# Fitting a nanobody to a bacterial RNA helicase

A helical protein surface that mixes oily side chains with charged ones poses a chemical problem. A binder has to cover the nonpolar groups while leaving each nearby charge either a partner or access to water. Here that surface belongs to an RNA helicase from Pseudomonadota, possibly a single domain of it, and the binder is a 117-residue nanobody.

Target sequence: MSKDELTAQNIALWMHEQLEKDTCLYQDDVVDYLVKSGEESLLIENSEGNQVLGRPILDAFKKLTPDNVVWVRSGFYWRFRVAEDEPGRDARG

Starting nanobody: QLQLVESGGGLVQAGGSLRLSCTASGSGYIMGWFRQGPGKEREFVAVIFSRSGITYYVDSVKGRFTISRDNAKNTLYLQMNSLKSEDTAVYYCAAYRVTPYSLEQYWGKGTRVTVSS

Predicted structure:
């Protein structure tokens, strides 16, 4: 694995641990962690100038959790899937 | 500093089984297995989370490999069944502990698995 891929994998493992602990994982909290730890190489800026997670991190977390985690678009967080969720990684709320 | 010692590697015929072990010198870590095949980059194989017991596997080993953990012995296992030549690699034990300001990551020296056809 490249350095960036290994770093993304480690971040995805950390994200999973936080999700277990806190039930919900907000993208902003992951970004804040990476800034404080000095691991900004995999962050990008969106069109509004805000830092967000880069694709290597998002892909690593998706590969780690393909079946049991959903992204809640309206709240900008991940949580574990529940029986009421529609198929796929996106959830409405 | 955490020490990780793997064992259980060896030569086995395709279709056979091996069980890898990794003993850790401490507790409280997320633990997993990676492997590096000839001429290939190191790849993720499996991980187990100590709090939940949730496990994850790379697709190529799902249904054939089982990761498990004996917390009392600080020992991680990888049961490898229905082995294929593509599973030939050095298998590395890895341990992670995450703090608000850093990732701690430790690697073992690896144990070699060779699957002959």
């Amino acid at each position: 694995m490249s350095k960036d891929e290994l770093t993304a994998q480690n971040i995805a493992l950390w994200m999973h641990e936080q999700l277990e602990k806190d039930t919900c994982l907000y993208q902003d909290d992951v970004v804040d962690y990476l800034v404080k730890s000095g691991e900004e190489s995999l962050l990008i800026e969106n069109s509004e100038g805000n830092q967000v997670l880069g694709r290597p991190i998002l892909d690593a977390f998706k590969k780690l959790t393909p079946d049991n985690v959903v992204w809640v678009r309206s709240g900008f967080y991940w949580r574990f899937r529940v029986a009421e969720d529609e198929p796929g990684r996106d959830a409405r709320g | 500093q955490l020490q990780l010692v793997e064992s259980g590697g060896g030569l086995v015929q395709a279709g056979g089984s091996l069980r890898l072990s990794c003993t850790a010198s401490g507790s409280g870590y997320i633990m997993g297995w990676f492997r590096q095949g000839p001429g290939k980059e190191r790849e993720f194989v499996a991980v187990i989370f100590s709090r939940s017991g949730i496990t994850y596997y790379v697709d190529s080993v799902k249904g054939r490999f089982t990761i498990s953990r004996d917390n009392a012995k600080n020992t991680l296992y990888l049961q490898m069944n229905s082995l294929k030549s593509e599973d030939t690699a050095v298998y590395y034990c890895a341990a992670y502990r995450v703090t608000p300001y850093s990732l701690e990551q430790y690697w073992g020296k690896g144990t070699r698995v060779t699957v002959s056809s």

Every structure and every effect on binding described here is computed rather than measured. Each round makes one mutation in the working design, the best nanobody so far. Residues are numbered sequentially along each chain, not by an antibody scheme.

## Round 1: I54E

Ile54, in the nanobody's second binding loop (CDR2), becomes a negatively charged glutamate. The starting design cannot be placed reliably on the target, so its contacts are unknown. The I54E variant is predicted to be a worse binder than the working design. Its placement is also uncertain, leaving the loss unexplained.

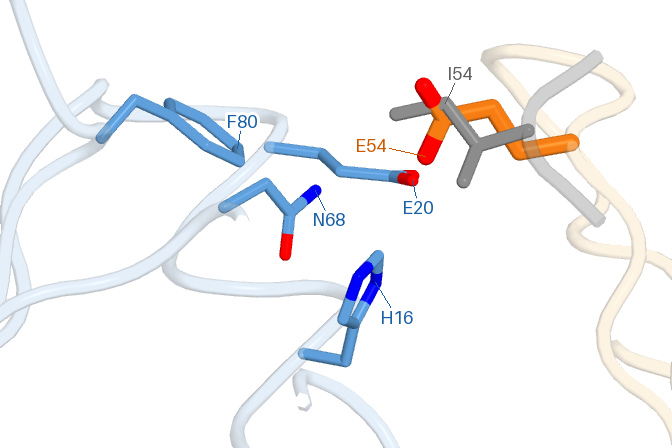
I54E with target His16, Glu20, Asn68 and Phe80; close-ups show the old side chain in gray, the new one in orange and target residues in blue. Throughout, dashed lines are the polar contacts of just the one model drawn; the discussion ignores those that don't recur across predictions.

## Round 2: L103H

Leu103, in the binder's third loop (CDR3), trades its hydrocarbon branch for a polar ring. With L103H in place, predicted binding falls. No dependable docking position emerges, and leucine stays.

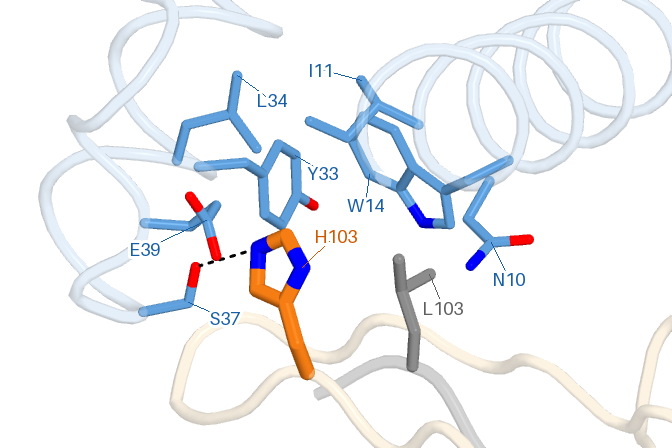
L103H with target residues including Asn10, Ile11, Trp14 and Tyr33.

## Round 3: V98L

Val98, also in CDR3, grows by one carbon to leucine. The modelled interface for V98L is likely worse than that of the working design. The geometry is too uncertain to say why.

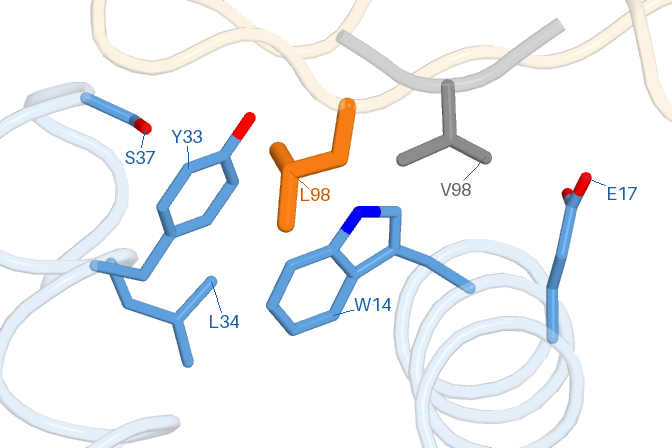
V98L with target Trp14, Glu17, Tyr33, Leu34 and Ser37.

## Round 4: L103D

Aspartate puts a short, acidic side chain in place of the binder's Leu103. With L103D, the computed complex seems more loosely bound. Losing nonpolar surface could matter, but there are no trustworthy contacts to check this against.

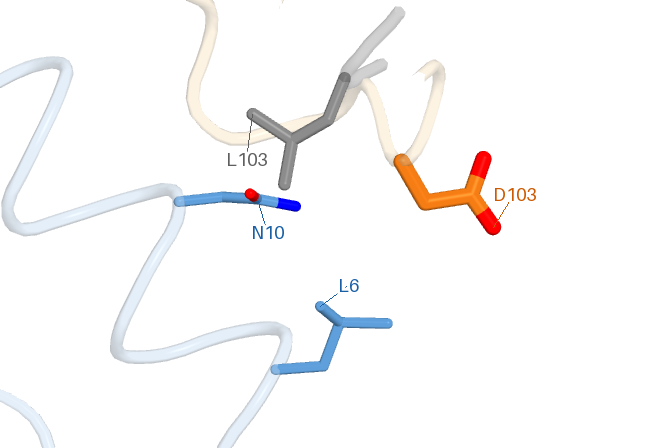
L103D with target Leu6 and Asn10, the old binder superimposed on the new pose.

## Round 5: Y96Q

Near the start of CDR3, Tyr96 gives up its aromatic ring for a flexible amide. The Y96Q variant brings a predicted loss of affinity. Docking remains unsettled, so the cause is unknown.

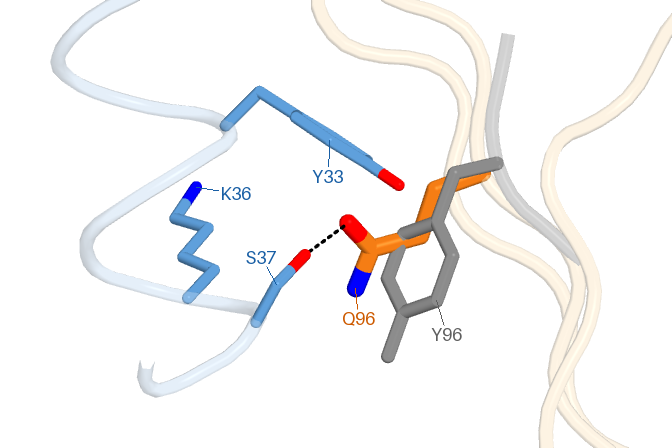
Y96Q with target Tyr33, Lys36 and Ser37, the old binder superimposed on the new pose.

## Round 6: L103F

Phenylalanine keeps binder position 103 hydrophobic while enlarging it. This variant is expected to bind the target less well than the working design, again without a clear binding mode. Polar, acidic and aromatic replacements all lose here, so polarity alone cannot be the reason.

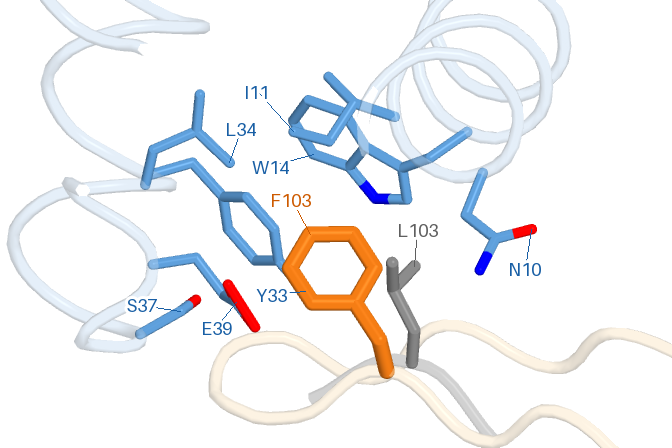
L103F with target residues including Asn10, Ile11, Trp14 and Tyr33.

## Round 7: V98I

Isoleucine lengthens the binder's Val98 while preserving its branch next to the backbone. With V98I in place, predicted binding drops. No reliable structure explains the drop, and the starting sequence remains the working design.

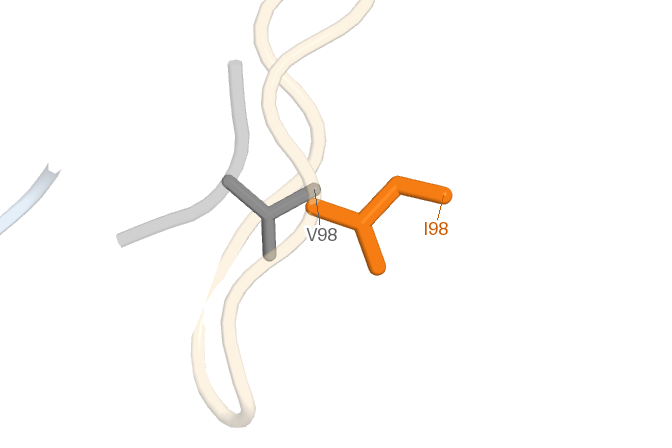
V98I, the old binder superimposed on the new pose, with no target residue near enough to draw.

## Round 8: P100R

Pro100, whose ring restricts the CDR3 backbone, becomes a long, positively charged arginine. The modelled interface for P100R is likely far better than that of the working design, and the mutation is carried forward.

The nanobody now docks in a defined position. Arg100 hydrogen-bonds through its backbone to target Trp14 and forms a salt bridge with target Asp22, despite the like charge of target Lys21 nearby. The gain may come from these bonds, from a loop shape that proline disfavors, or from both.

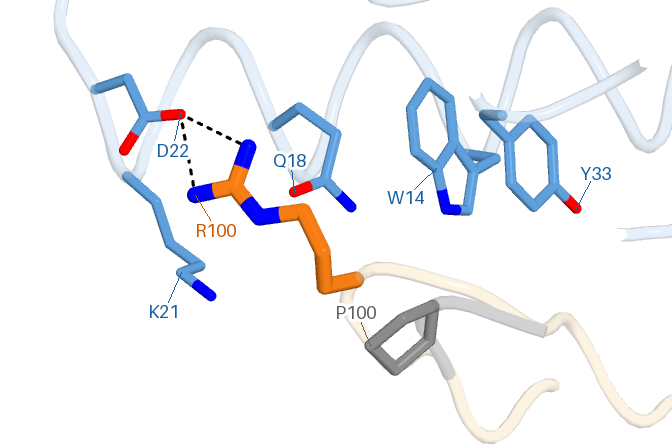
P100R with target Trp14, Gln18, Lys21, Asp22 and Tyr33.

## Round 9: R100Y

Tyrosine replaces the new Arg100, the partner of target Trp14 and Asp22. With R100Y, the computed complex seems far more loosely bound. The defined docking disappears, which suggests that removing proline is not enough and that the replacement's charge or shape matters too.

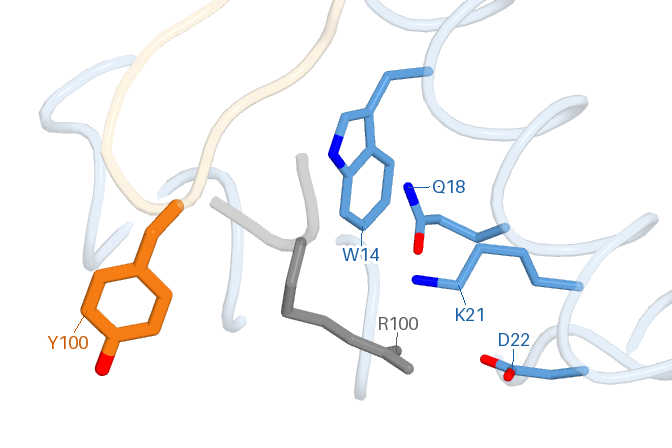
R100Y superimposed on the earlier pose, with target Trp14, Gln18, Lys21 and Asp22.

## Round 10: Y56R

Arginine replaces Tyr56, at the end of CDR2. The tyrosine rests against target His16, Leu64, Thr65 and Asn68, hydrogen-bonding to the histidine and the asparagine. Y56R brings a large predicted loss of affinity, and the nanobody can no longer be placed reliably. A flexible cation probably cannot reproduce the fit of a flat ring tipped with a hydroxyl.

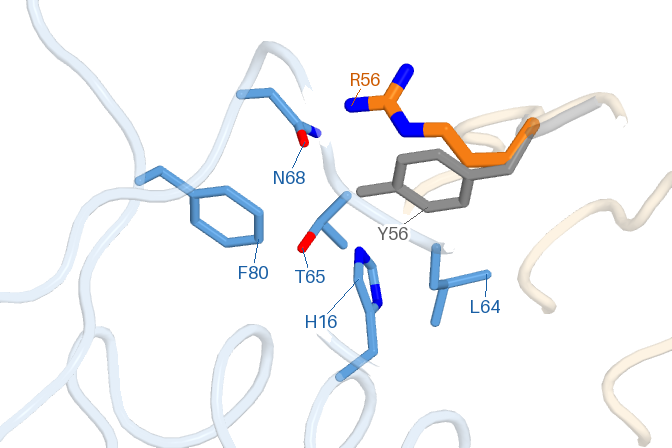
Y56R superimposed on the earlier pose, with target His16, Leu64, Thr65, Asn68 and Phe80.

## Round 11: I54Q

The binder's Ile54, which lies against target His16 and Phe80, becomes glutamine. This variant is predicted to be a worse binder than the working design. Gln54 meets target Pro66 instead, while binder Phe34 and Glu41 lose contacts with target Met1. A nonpolar side chain seems better suited to the two target rings and may help hold the whole nanobody in position.

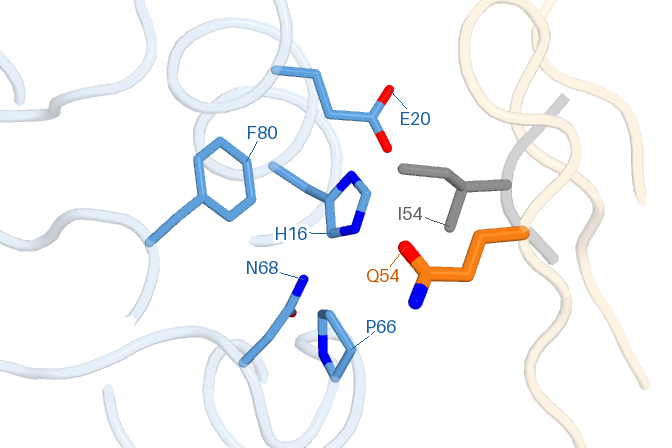
I54Q with target His16, Glu20, Pro66, Asn68 and Phe80.

## Round 12: T99F

Thr99 in CDR3, whose backbone hydrogen-bonds to target Trp14 and Gln18, becomes phenylalanine. With T99F in place, predicted binding falls sharply. Phe99 finds no lasting partner, and neighboring Arg100 loses its bonds to target Trp14 and Asp22. Binder Tyr101 now touches target Tyr33 and Lys36, suggesting that the bulky ring displaces the loop.

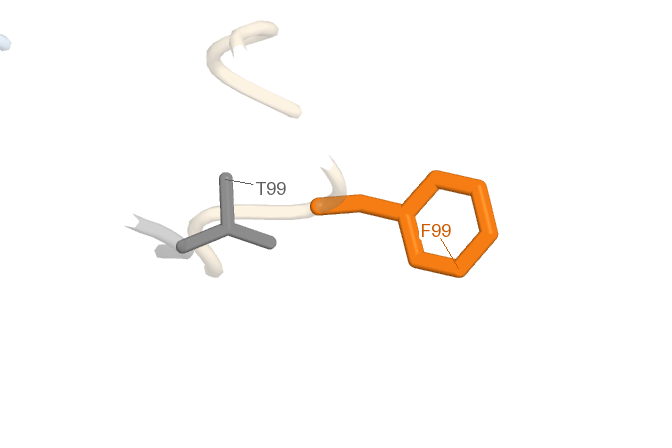
T99F, the old binder superimposed on the new pose, with no target residue near enough to draw.

## Round 13: S50L

Ser50 in CDR2, which has no persistent contact with the target, becomes leucine. The modelled interface for S50L is likely better, and the mutation joins P100R in the working design.

Leu50 has no steady partner either, so its effect is probably indirect. Binder Ile30 and Leu103 gain contact with target Leu13, plausibly improving the hydrophobic fit. In exchange, Ile30 leaves target Glu17, binder Phe34 leaves target Met1, and binder Thr99 loses its bond to target Gln18.

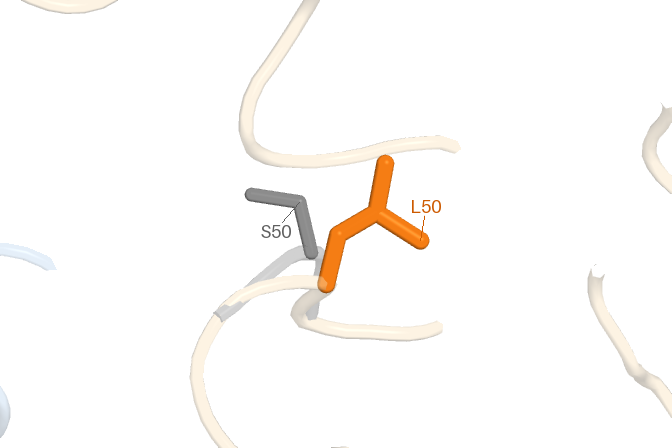
S50L, with no target residue near enough to draw.

## Round 14: Y56W

Tryptophan replaces binder Tyr56, bringing a larger ring with no hydroxyl to target His16, Leu64, Thr65 and Asn68. With Y56W, the computed complex seems much more loosely bound. Trp56 lies against target Lys63 and Leu64 and bonds to the Lys63 backbone, but tyrosine's hydrogen bonds are gone, and binder Ile54 leaves target His16 and Phe80. Aromatic character alone appears insufficient.

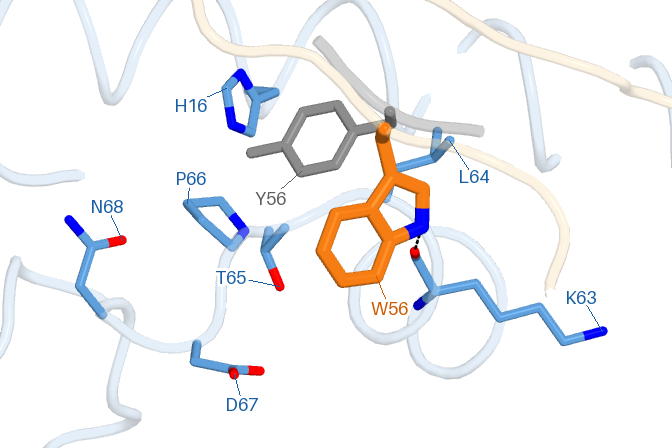
Y56W with target residues including His16, Lys63, Leu64 and Asn68.

## Round 15: Y29N

Tyr29, in the binder's first loop (CDR1), leans on target Glu17 and now shrinks to asparagine. Y29N brings a predicted gain in affinity and is kept. Asn29 still touches Glu17, while binder Leu103 loses contact with target Leu13. These contacts do not explain the gain, though a small polar group may sit more easily beside the glutamate.

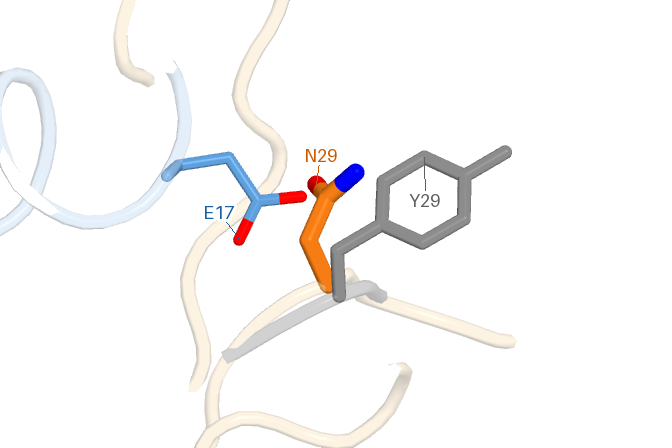
Y29N with target Glu17.

## Round 16: R97L

Arg97 in CDR3, which makes no sustained target contact, becomes an uncharged leucine. The R97L variant is predicted to be about as good a binder as the working design. Leu97 also lacks a partner, consistent with a side chain that contributes little to the interface. Arginine stays.

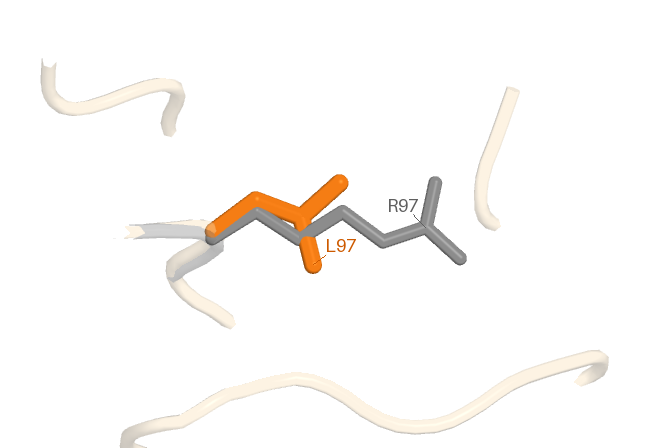
R97L, with no target residue near enough to draw.

## Round 17: F49Y

Tyrosine adds a hydroxyl to Phe49, a CDR2 residue nestled against target Leu13, His16 and Glu20. With F49Y in place, predicted binding falls steeply.

Tyr49 hydrogen-bonds to His16 but loses contact with Leu13 and Glu20. Binder Ser52 loses its bond to target Glu20, and binder Phe34 and Ile54 part from target Gln9 and His16, respectively. Accommodating the hydroxyl apparently costs more than new hydrogen bonds repay, even with binder Asn29 and Tyr56 forming them too.

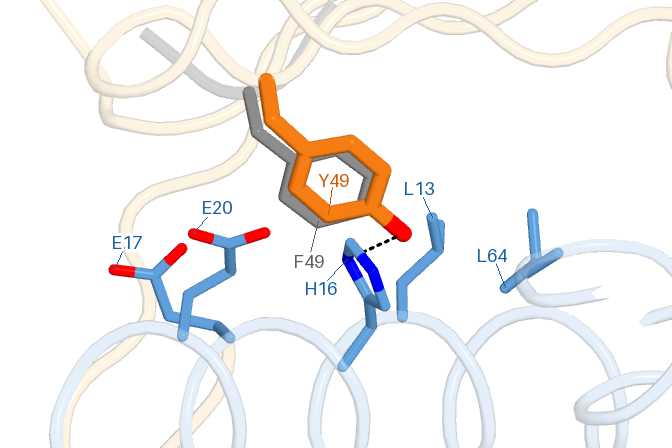
F49Y with target Leu13, His16, Glu17, Glu20 and Leu64.

## Round 18: L103F

Phenylalanine again replaces binder Leu103, which now rests against target Asn10 and Trp14. The modelled interface is likely about equal to that of the working design, so leucine stays. Phe103 keeps both partners and reaches target Leu13, and binder Asn29 bonds to target Glu17, without net benefit. The same mutation is unfavorable in round 6, so its effect seems to depend on the surrounding sequence.

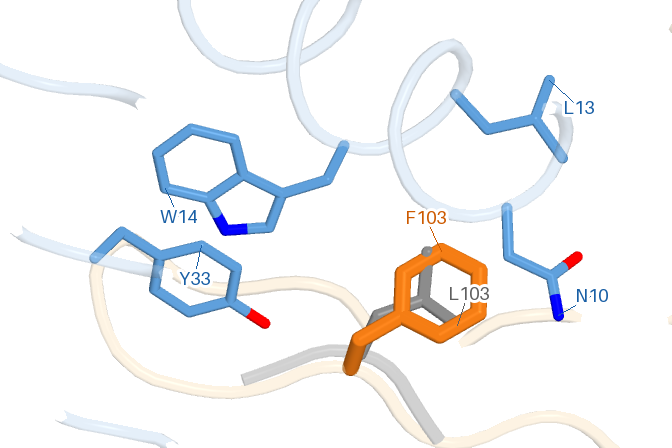
L103F with target Asn10, Leu13, Trp14 and Tyr33.

## Round 19: S52N

Ser52 in CDR2, which hydrogen-bonds to target Glu20, becomes asparagine. With S52N, the computed complex seems far more loosely bound. Asn52 keeps the bond, but binder Ile54 loses contact with target Phe80. The longer side chain may nudge the loop aside, although this small change in contacts hardly explains so large a loss.

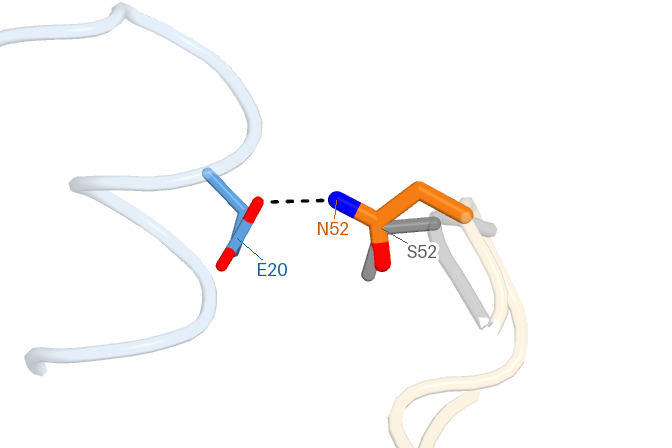
S52N with target Glu20.

## What the target wants from a binder

The best design of the series carries Y29N, S50L and P100R. It has a confidently modelled interface and is predicted to bind far better than the start.

Final nanobody: QLQLVESGGGLVQAGGSLRLSCTASGSGNIMGWFRQGPGKEREFVAVIFLRSGITYYVDSVKGRFTISRDNAKNTLYLQMNSLKSEDTAVYYCAAYRVTRYSLEQYWGKGTRVTVSS

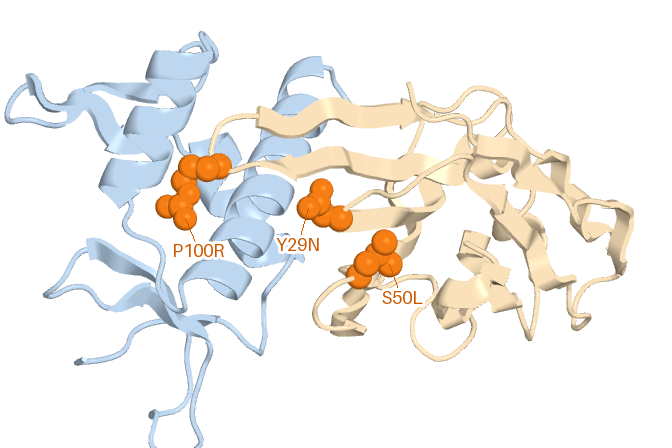
The final complex, with the target in pale blue, the binder in pale orange and the side chains changed by Y29N, S50L and P100R as orange spheres.

The predictions favor a close fit around target His16. On the binder, that means phenylalanine at 49 against target Leu13, a small hydrogen-bonding serine at 52 for target Glu20, a nonpolar isoleucine at 54 against target Phe80, and tyrosine at 56 to bond with target His16 and Asn68.

In CDR3, Val98 and Leu103 cover target Trp14, Tyr96 meets target Leu13, and the backbone of the compact Thr99 bonds to target Trp14 and Gln18. Arginine is strongly favored over proline or tyrosine at binder position 100, though its salt bridge does not persist in the final model. Leucine at 50 and asparagine at 29 also help without adding direct partners.

The predictions disfavor extra bulk at binder positions 49, 52, 56 and 99, polar side chains at 54, and arginine at 56. They tend to reward preserving the neighbors' packing over adding a hydrogen bond that disturbs it.